The target is a bacterial pyridoxamine 5'-phosphate oxidase N-terminal domain-containing protein.

Target sequence: MNIEGIATEVLEKTEWVAIATSGSEGPHVVGTWGDYIRAIGISGDRVVIPVGHMHKTEANLTRDNRVELLCGSRLVKGAHGPGKGCSITGTARMLTEGEEYEAVRSRFPWARAALVVRVDKVETQL

Starting nanobody, numbered sequentially along the chain: QVQLVESGGGLVQAGGSLRLSCAASGSDSLFPRMGWYRQAPGKQRELVATIYLFGDKIYADSVKGRFTISRDNAKNTVYLQMNSLKPEDTAVYYCRHRGYEGGKIIDYWGQGTQVTVSS

Modelled complex:
């Protein structure tokens, strides 16, 4: 499923993106910078995220590869005033090779992996 | 700063083909969202095709099946193969890179290359 329309606008302006995974002890959430996602680009049906630490996230994805991303920006108009959110449901893998990994490494030399989220569903919030 | 240099435009008969190239250079190390736009005299600039870093593509309905966008990431170059050209494809074709700097969207444009399709 492609990221398009208002969801693209939110991703272009968001400061943070939250990354939720399912763990054996409940949900686990980490964050990343919107600038990191934008530097690799918002590719049609995928989001590519440079990975520094994220060890619990990695462990969770080995068990259950489902992920949800949440972001938002007050610079995007919502239904009730300034502010629009976007949630992205998908599946993810952490890669240490391939084109996504190489792109991540070229821009973020500190990254140990690329977190590649394939988009299943995009919903707006606010 | 980013520079975009188009080439490959020219005069061609209807039904013919042309291949446009856009070489990107400058401060950005990646060019994750590049595309082609065109502007005919007296009309607004319109999207022709977009290509993402990993090869996902979007085409305007008017060119689907006739035009193919592609990229060579090693050369930071984007191509537009235009087949089955029609007189209505006559326009100046512009390469565009959407960049992100300091949390701001900055669009970079090439100088344009003229494509003229004679009937």

All structures and outcomes here are model predictions, and none has been checked by experiment.

Trial 1 makes S29N+Y52A+F54N in the binder's CDR1 and CDR2 loops. The starting design, our first template, has no reliable pose on the target, so these residues have no known partners. The variant ranks worse. It also lacks a clear pose, leaving no contacts to explain the drop.

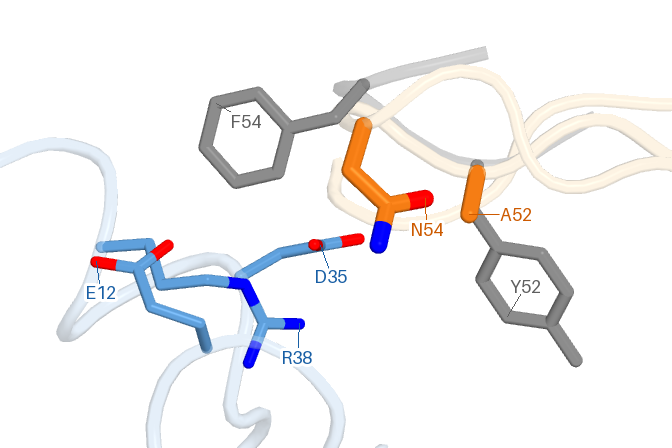
F54N and Y52A with target E12, D35 and R38; close-ups show old side chains in gray, new ones in orange and target residues in blue. Throughout, dashed lines are the polar contacts of just the one model drawn; the description keeps to bonds found in a majority of the models.

Trial 2 tries L53I+R98K+I105V, conservative swaps in CDR2 and CDR3 where contacts are unknown. The set is predicted to be harmful. No dependable pose emerges to show why.

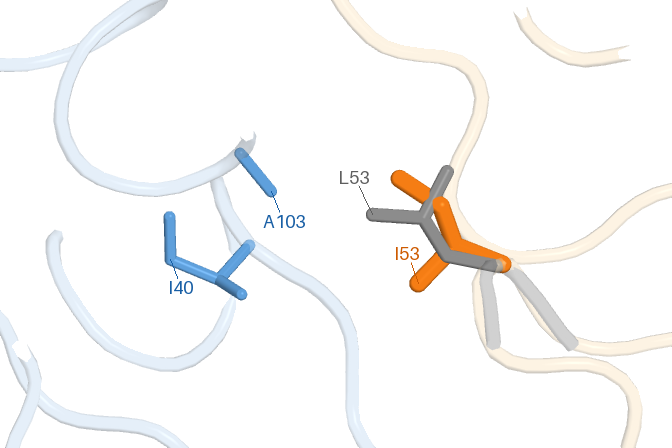
L53I with target I40 and A103.

Trial 3, Y52F+D56Y+Y100K, removes a hydroxyl, a negative charge and an aromatic ring from the same unplaced template. The model finds this variant less likely to bind. Its position is uncertain too, so the cause is unclear.

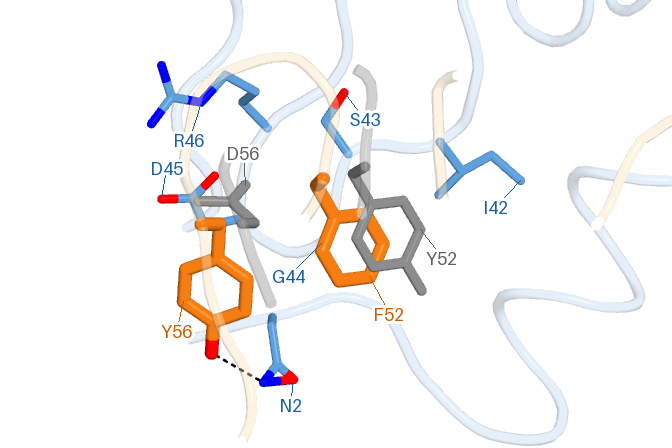
D56Y and Y52F with target N2 and I42 through R46.

Trial 4 introduces L30R+D56T+I58N in CDR1 and CDR2, again without known contacts. It ranks better and becomes the template. A definite pose appears: binder R30 rests against target A103, T56 packs against and hydrogen-bonds to target D45, and N58 grazes target N2 and E4. Removing an aspartate beside D45 may relieve charge repulsion, although removing it in trial 3 was not enough, and any of the three mutations could contribute.

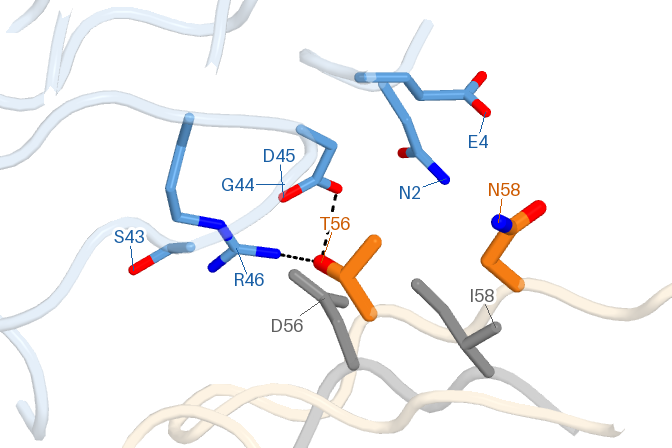
D56T and I58N with target N2, E4 and D45.

Trial 5 is T56G+R98E+Y100W. Besides T56's hold on D45, the template has a salt bridge from R98 to target E12, while Y100 hydrogen-bonds to target D35 and packs against R38 and A39. The combination is predicted to be strongly deleterious. The pose dissolves, plausibly because E98 would face a like charge, glycine offers D45 no side chain, and tryptophan lacks tyrosine's hydroxyl.

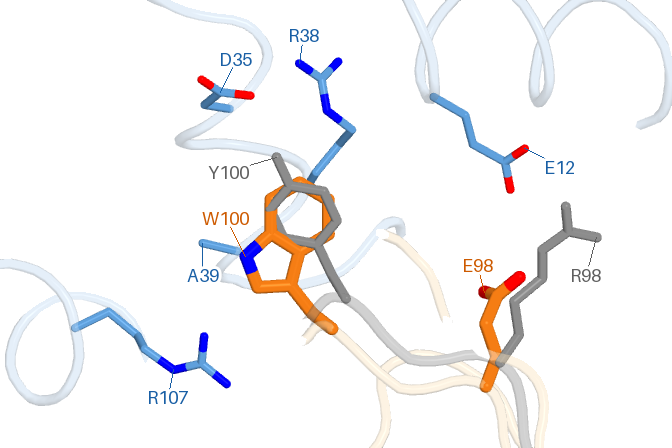
Y100W and R98E with target E12, D35, R38 and A39.

Trial 6 makes P32G+L53P+I105W. Binder P32 lies against target G41, L53 brushes I40, and I105 packs against E12. These mutations are predicted to be helpful and are carried forward. G32 makes no lasting contact, but P53 takes over at G41 and forms a backbone hydrogen bond to target S43. W105 covers E12, R38 and I42 and hydrogen-bonds to E12's backbone.

Elsewhere, binder F31 gains target A103 and R107, and F54 gains I40, while Y52, T56 and Y100 lose packing against G44, D45 and A39, respectively. The larger ring at 105 and a stiffer CDR2 may together seat the binder better.

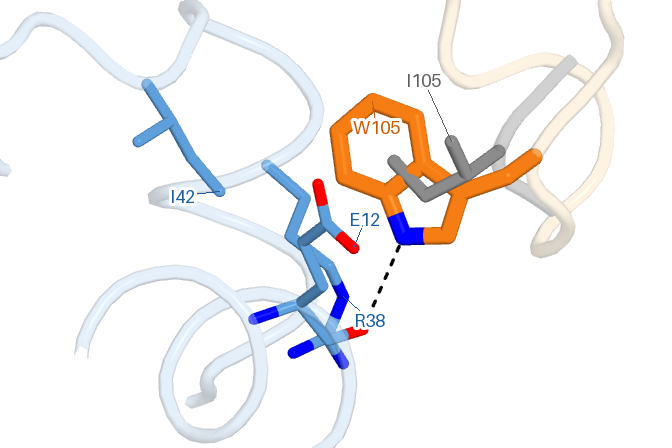
I105W with target E12, R38 and I42.

Trial 7 tests F54L+R98A+Y100Q. Binder F54 nestles among target I40, R46, V48, E99, E100 and A103; R98 pairs with E12; and Y100 packs against and hydrogen-bonds to D35 and R38. The variant ranks far worse. With two rings and a salt bridge removed at once, the loss of a clear pose cannot be pinned on one mutation.

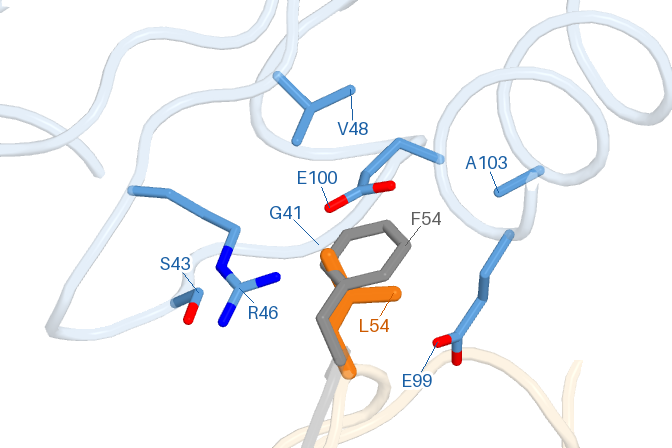
F54L with target R46, V48, E99, E100 and A103.

Trial 8, P53L+F54E, changes the CDR2 proline touching G41 and S43 and the neighboring phenylalanine in its pocket. By the model, binding becomes much less likely. No stable placement remains. Glutamate probably suits neither the nonpolar I40 and V48 nor the acidic E99 and E100, and leucine gives up proline's backbone restraint.

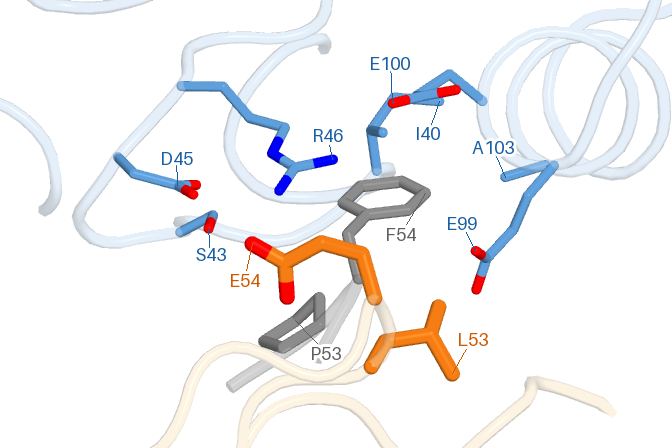
F54E and P53L with target I40, S43, R46, E99 and E100.

Trial 9 makes S29L+M34N at two CDR1 positions without persistent target contacts. The pair is predicted to be beneficial and joins the template. Neither new residue holds onto the target, though binder P53 picks up target I42. An indirect effect on loop shape is possible, but the contacts do not really explain the gain.

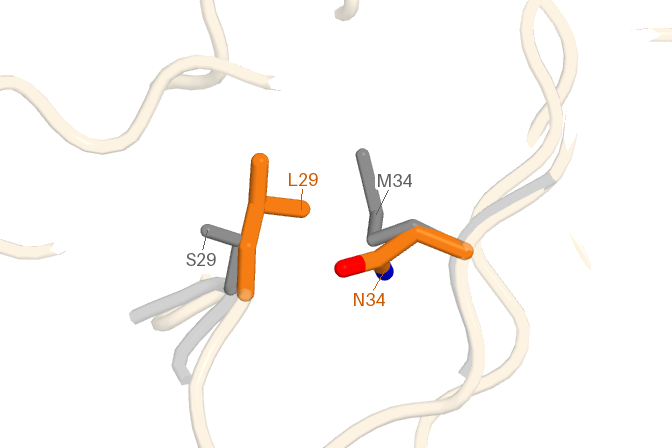
S29L and M34N, with no target residue near enough to draw.

Trial 10 is Y52Q+W105Y+I106L. Binder Y52 leans on target S43, W105 spans E12, R38 and I42, and I106 has no regular partner. The result ranks better and is the new template. Q52 keeps S43 and adds a hydrogen bond to the backbone of target G44. Y105 retains packing on E12 and R38 but gives up I42 and the backbone hydrogen bond, while L106 stays out of contact. Binder R33 also loses a salt bridge to E12. Glutamine's flexible amide may suit the target loop's backbone well enough to offset these losses, though its effect is not isolated.

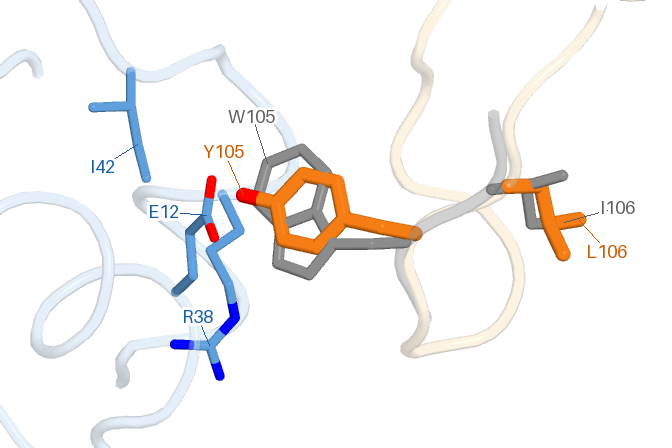
W105Y and I106L with target E12, R38 and I42.

Trial 11 tries F54L+Y100F+Y105S. F54 fills its pocket, Y100 hydrogen-bonds to target D35 and R38, and Y105 lies against E12 and R38. The model predicts considerable harm. The binder has no settled position, perhaps because phenylalanine at 100 lacks the hydrogen-bonding hydroxyl while the other two mutations shrink the packing surface.

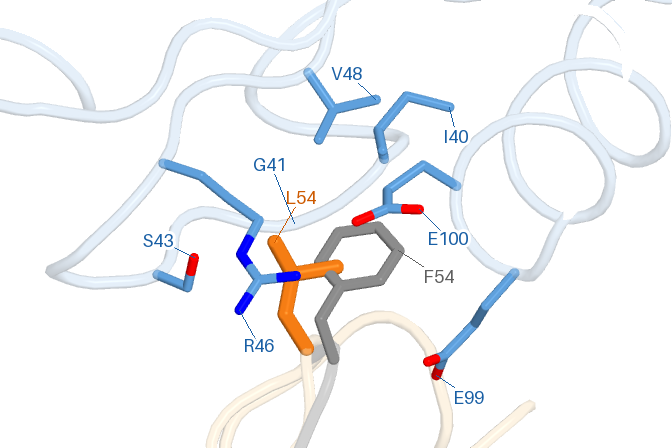
F54L with target I40, R46, V48, E99 and E100.

Trial 12 makes P53Q+F54H+T56Y in CDR2, where P53 touches target G41, F54 sits against I40 and V48, and T56 only skims D45. This design ranks much worse. Its pose is unreliable. Histidine keeps a ring but is smaller and more polar, which may fit the pocket poorly; either companion mutation could also disturb the loop.

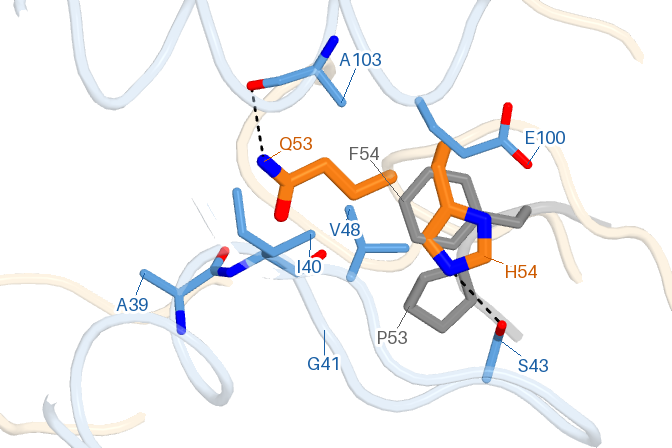
F54H and P53Q with target I40, G41, V48, E100 and A103.

Trial 13, P53Y+Y100T+Y105D, replaces the proline on target G41 and both tyrosines around R38. It is far less likely to bind, according to the model. No convincing pose survives. Threonine is probably too short to reproduce Y100's hydrogen bonds, aspartate would sit near acidic E12, and tyrosine may crowd G41.

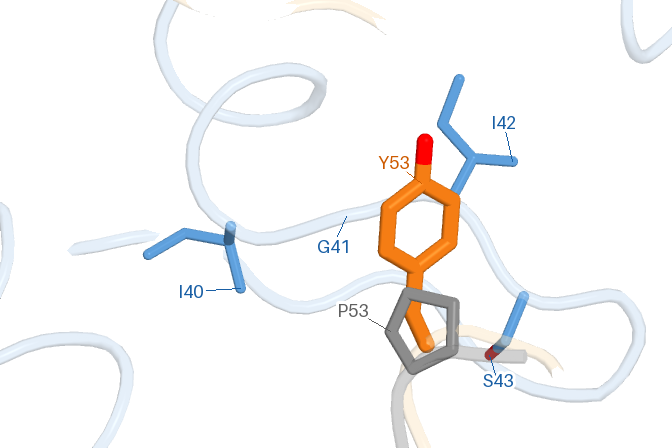
P53Y with target I40, G41, I42 and S43.

Trial 14 applies F54V+Y100K+Y105F to the pocket phenylalanine and the tyrosines contacting target D35, R38 and E12. The prediction is strongly deleterious. The model cannot place this binder with confidence. Valine likely underfills the pocket, and lysine could pair with D35 but be repelled by R38. The milder Y105F cannot be judged in this company.

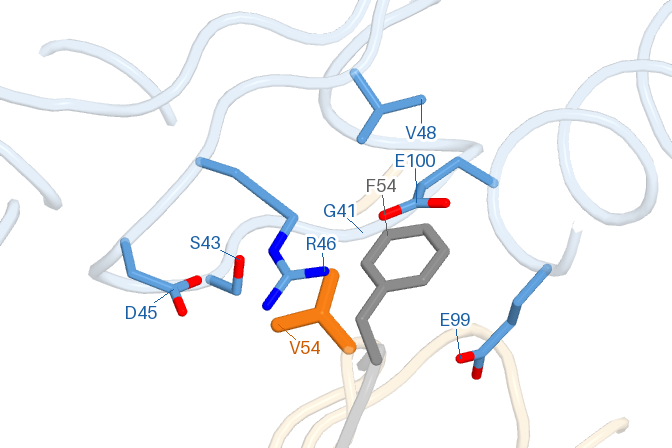
F54V with target R46, V48, E99 and E100.

Trial 15 is F31I+T56D+Y100W. Binder F31 packs against target I40, A103 and R107, T56 grazes D45, and Y100 links D35 and R38. The ranking falls steeply. The pose is lost, possibly because isoleucine covers less surface, D56 restores a negative charge near D45, and tryptophan cannot match tyrosine's hydrogen-bond geometry.

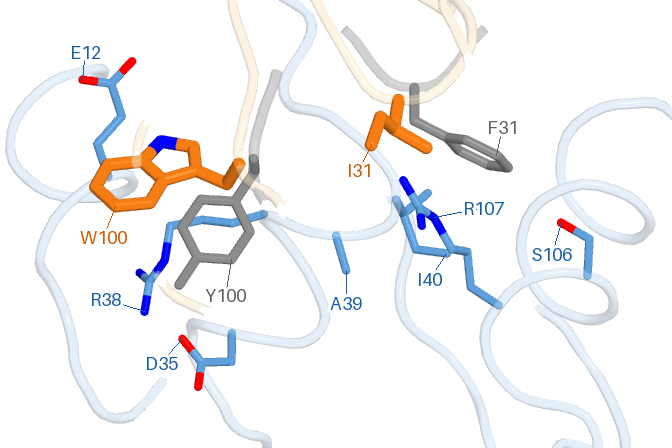
Y100W and F31I with target D35, R38, I40 and R107.

Trial 16 makes F31Y+F54Y+Y105K, changing the two phenylalanines that share target I40 and A103 and the tyrosine on E12 and R38. It is predicted to be very harmful. The binder adopts a different pose: Y31 touches target L75, and K105 has no consistent partner. Y54 packs against T14, E15 and D35, hydrogen-bonds to K13's backbone, and uses its own backbone to bond with D35. The original site may not accommodate the added hydroxyls, or may depend on the ring at 105.

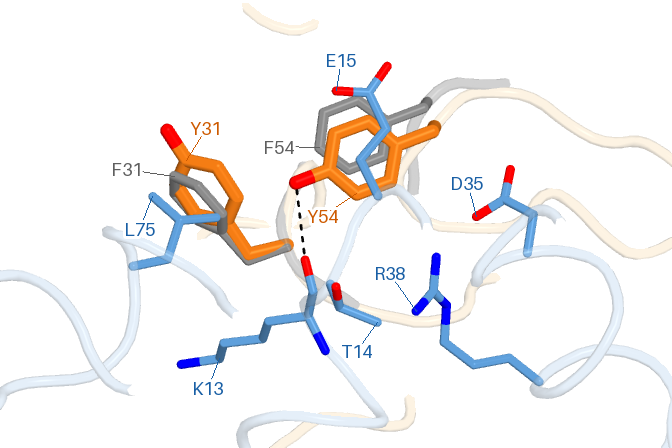
F54Y and F31Y with target K13, T14, E15, D35 and L75.

Trial 17, F31L+F54Y+Y105K, alters the same template contacts but puts leucine at 31. It too ranks far worse than the template. L31 meets target L75, Y54 makes the same displaced contacts, and K105 again finds no partner. A hydroxyl at 31 is therefore not needed for the shift, which could reflect the shared F54Y and Y105K or the loss of F31 itself.

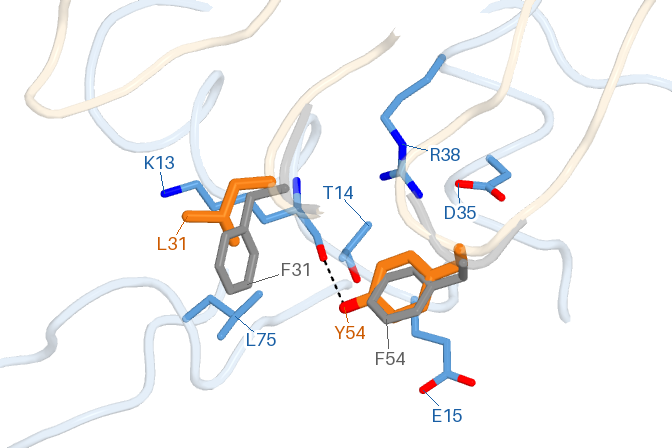
F54Y and F31L with target K13, T14, E15, D35 and L75.

Trial 18 combines F31Y+T56D+Y100Q, at residues touching target I40, A103 and R107, the edge of D45, and D35 and R38, respectively. Predicted binding is much less likely. There is no trustworthy pose even with F54 intact, suggesting that this residue cannot hold the interface alone. Glutamine can hydrogen-bond but lacks Y100's reach and flat face.

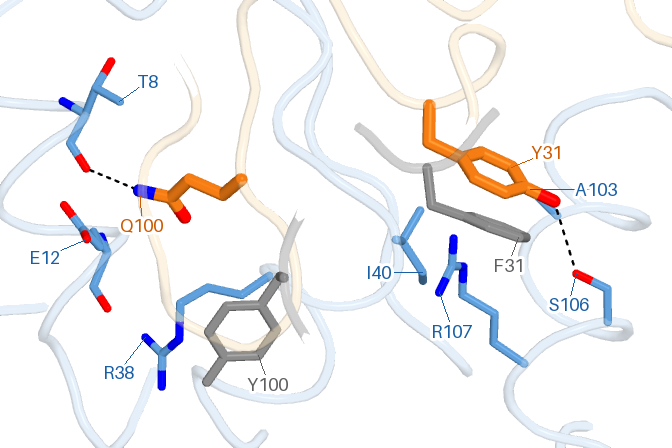
F31Y and Y100Q with target R38, I40, A103 and R107.

The best design is the template from trial 10, which accumulates the mutations of trials 4, 6, 9 and 10. It ranks far better than the start and has a confidently predicted interface.

Final sequence: QVQLVESGGGLVQAGGSLRLSCAASGSDLRFGRNGWYRQAPGKQRELVATIQPFGTKNYADSVKGRFTISRDNAKNTVYLQMNSLKPEDTAVYYCRHRGYEGGKYLDYWGQGTQVTVSS

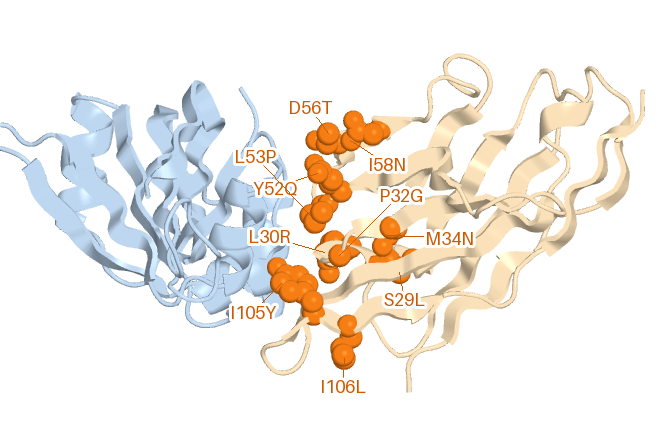
The final complex, with the target in pale blue, the binder in pale orange and side chains that differ from the start as orange spheres.

On this target, the predictions favor two nonpolar rings around I40 and A103: binder F54, which also reaches R46, V48, E99 and E100, and F31, which extends to R107. Along the target's G41 to G44 loop, they favor a compact proline at 53 and a hydrogen-bonding glutamine at 52. In CDR3, they favor arginine at 98 to pair with target E12, tyrosine at 100 to link D35 and R38, and tyrosine or tryptophan at 105 to cover E12 and R38.

The predictions argue against smaller or more polar residues at 31 and 54, against replacing Y100 even with another aromatic, and against acidic side chains facing target E12, D45 or the F54 pocket. Since every trial changes several residues together, these preferences are inferred from combinations.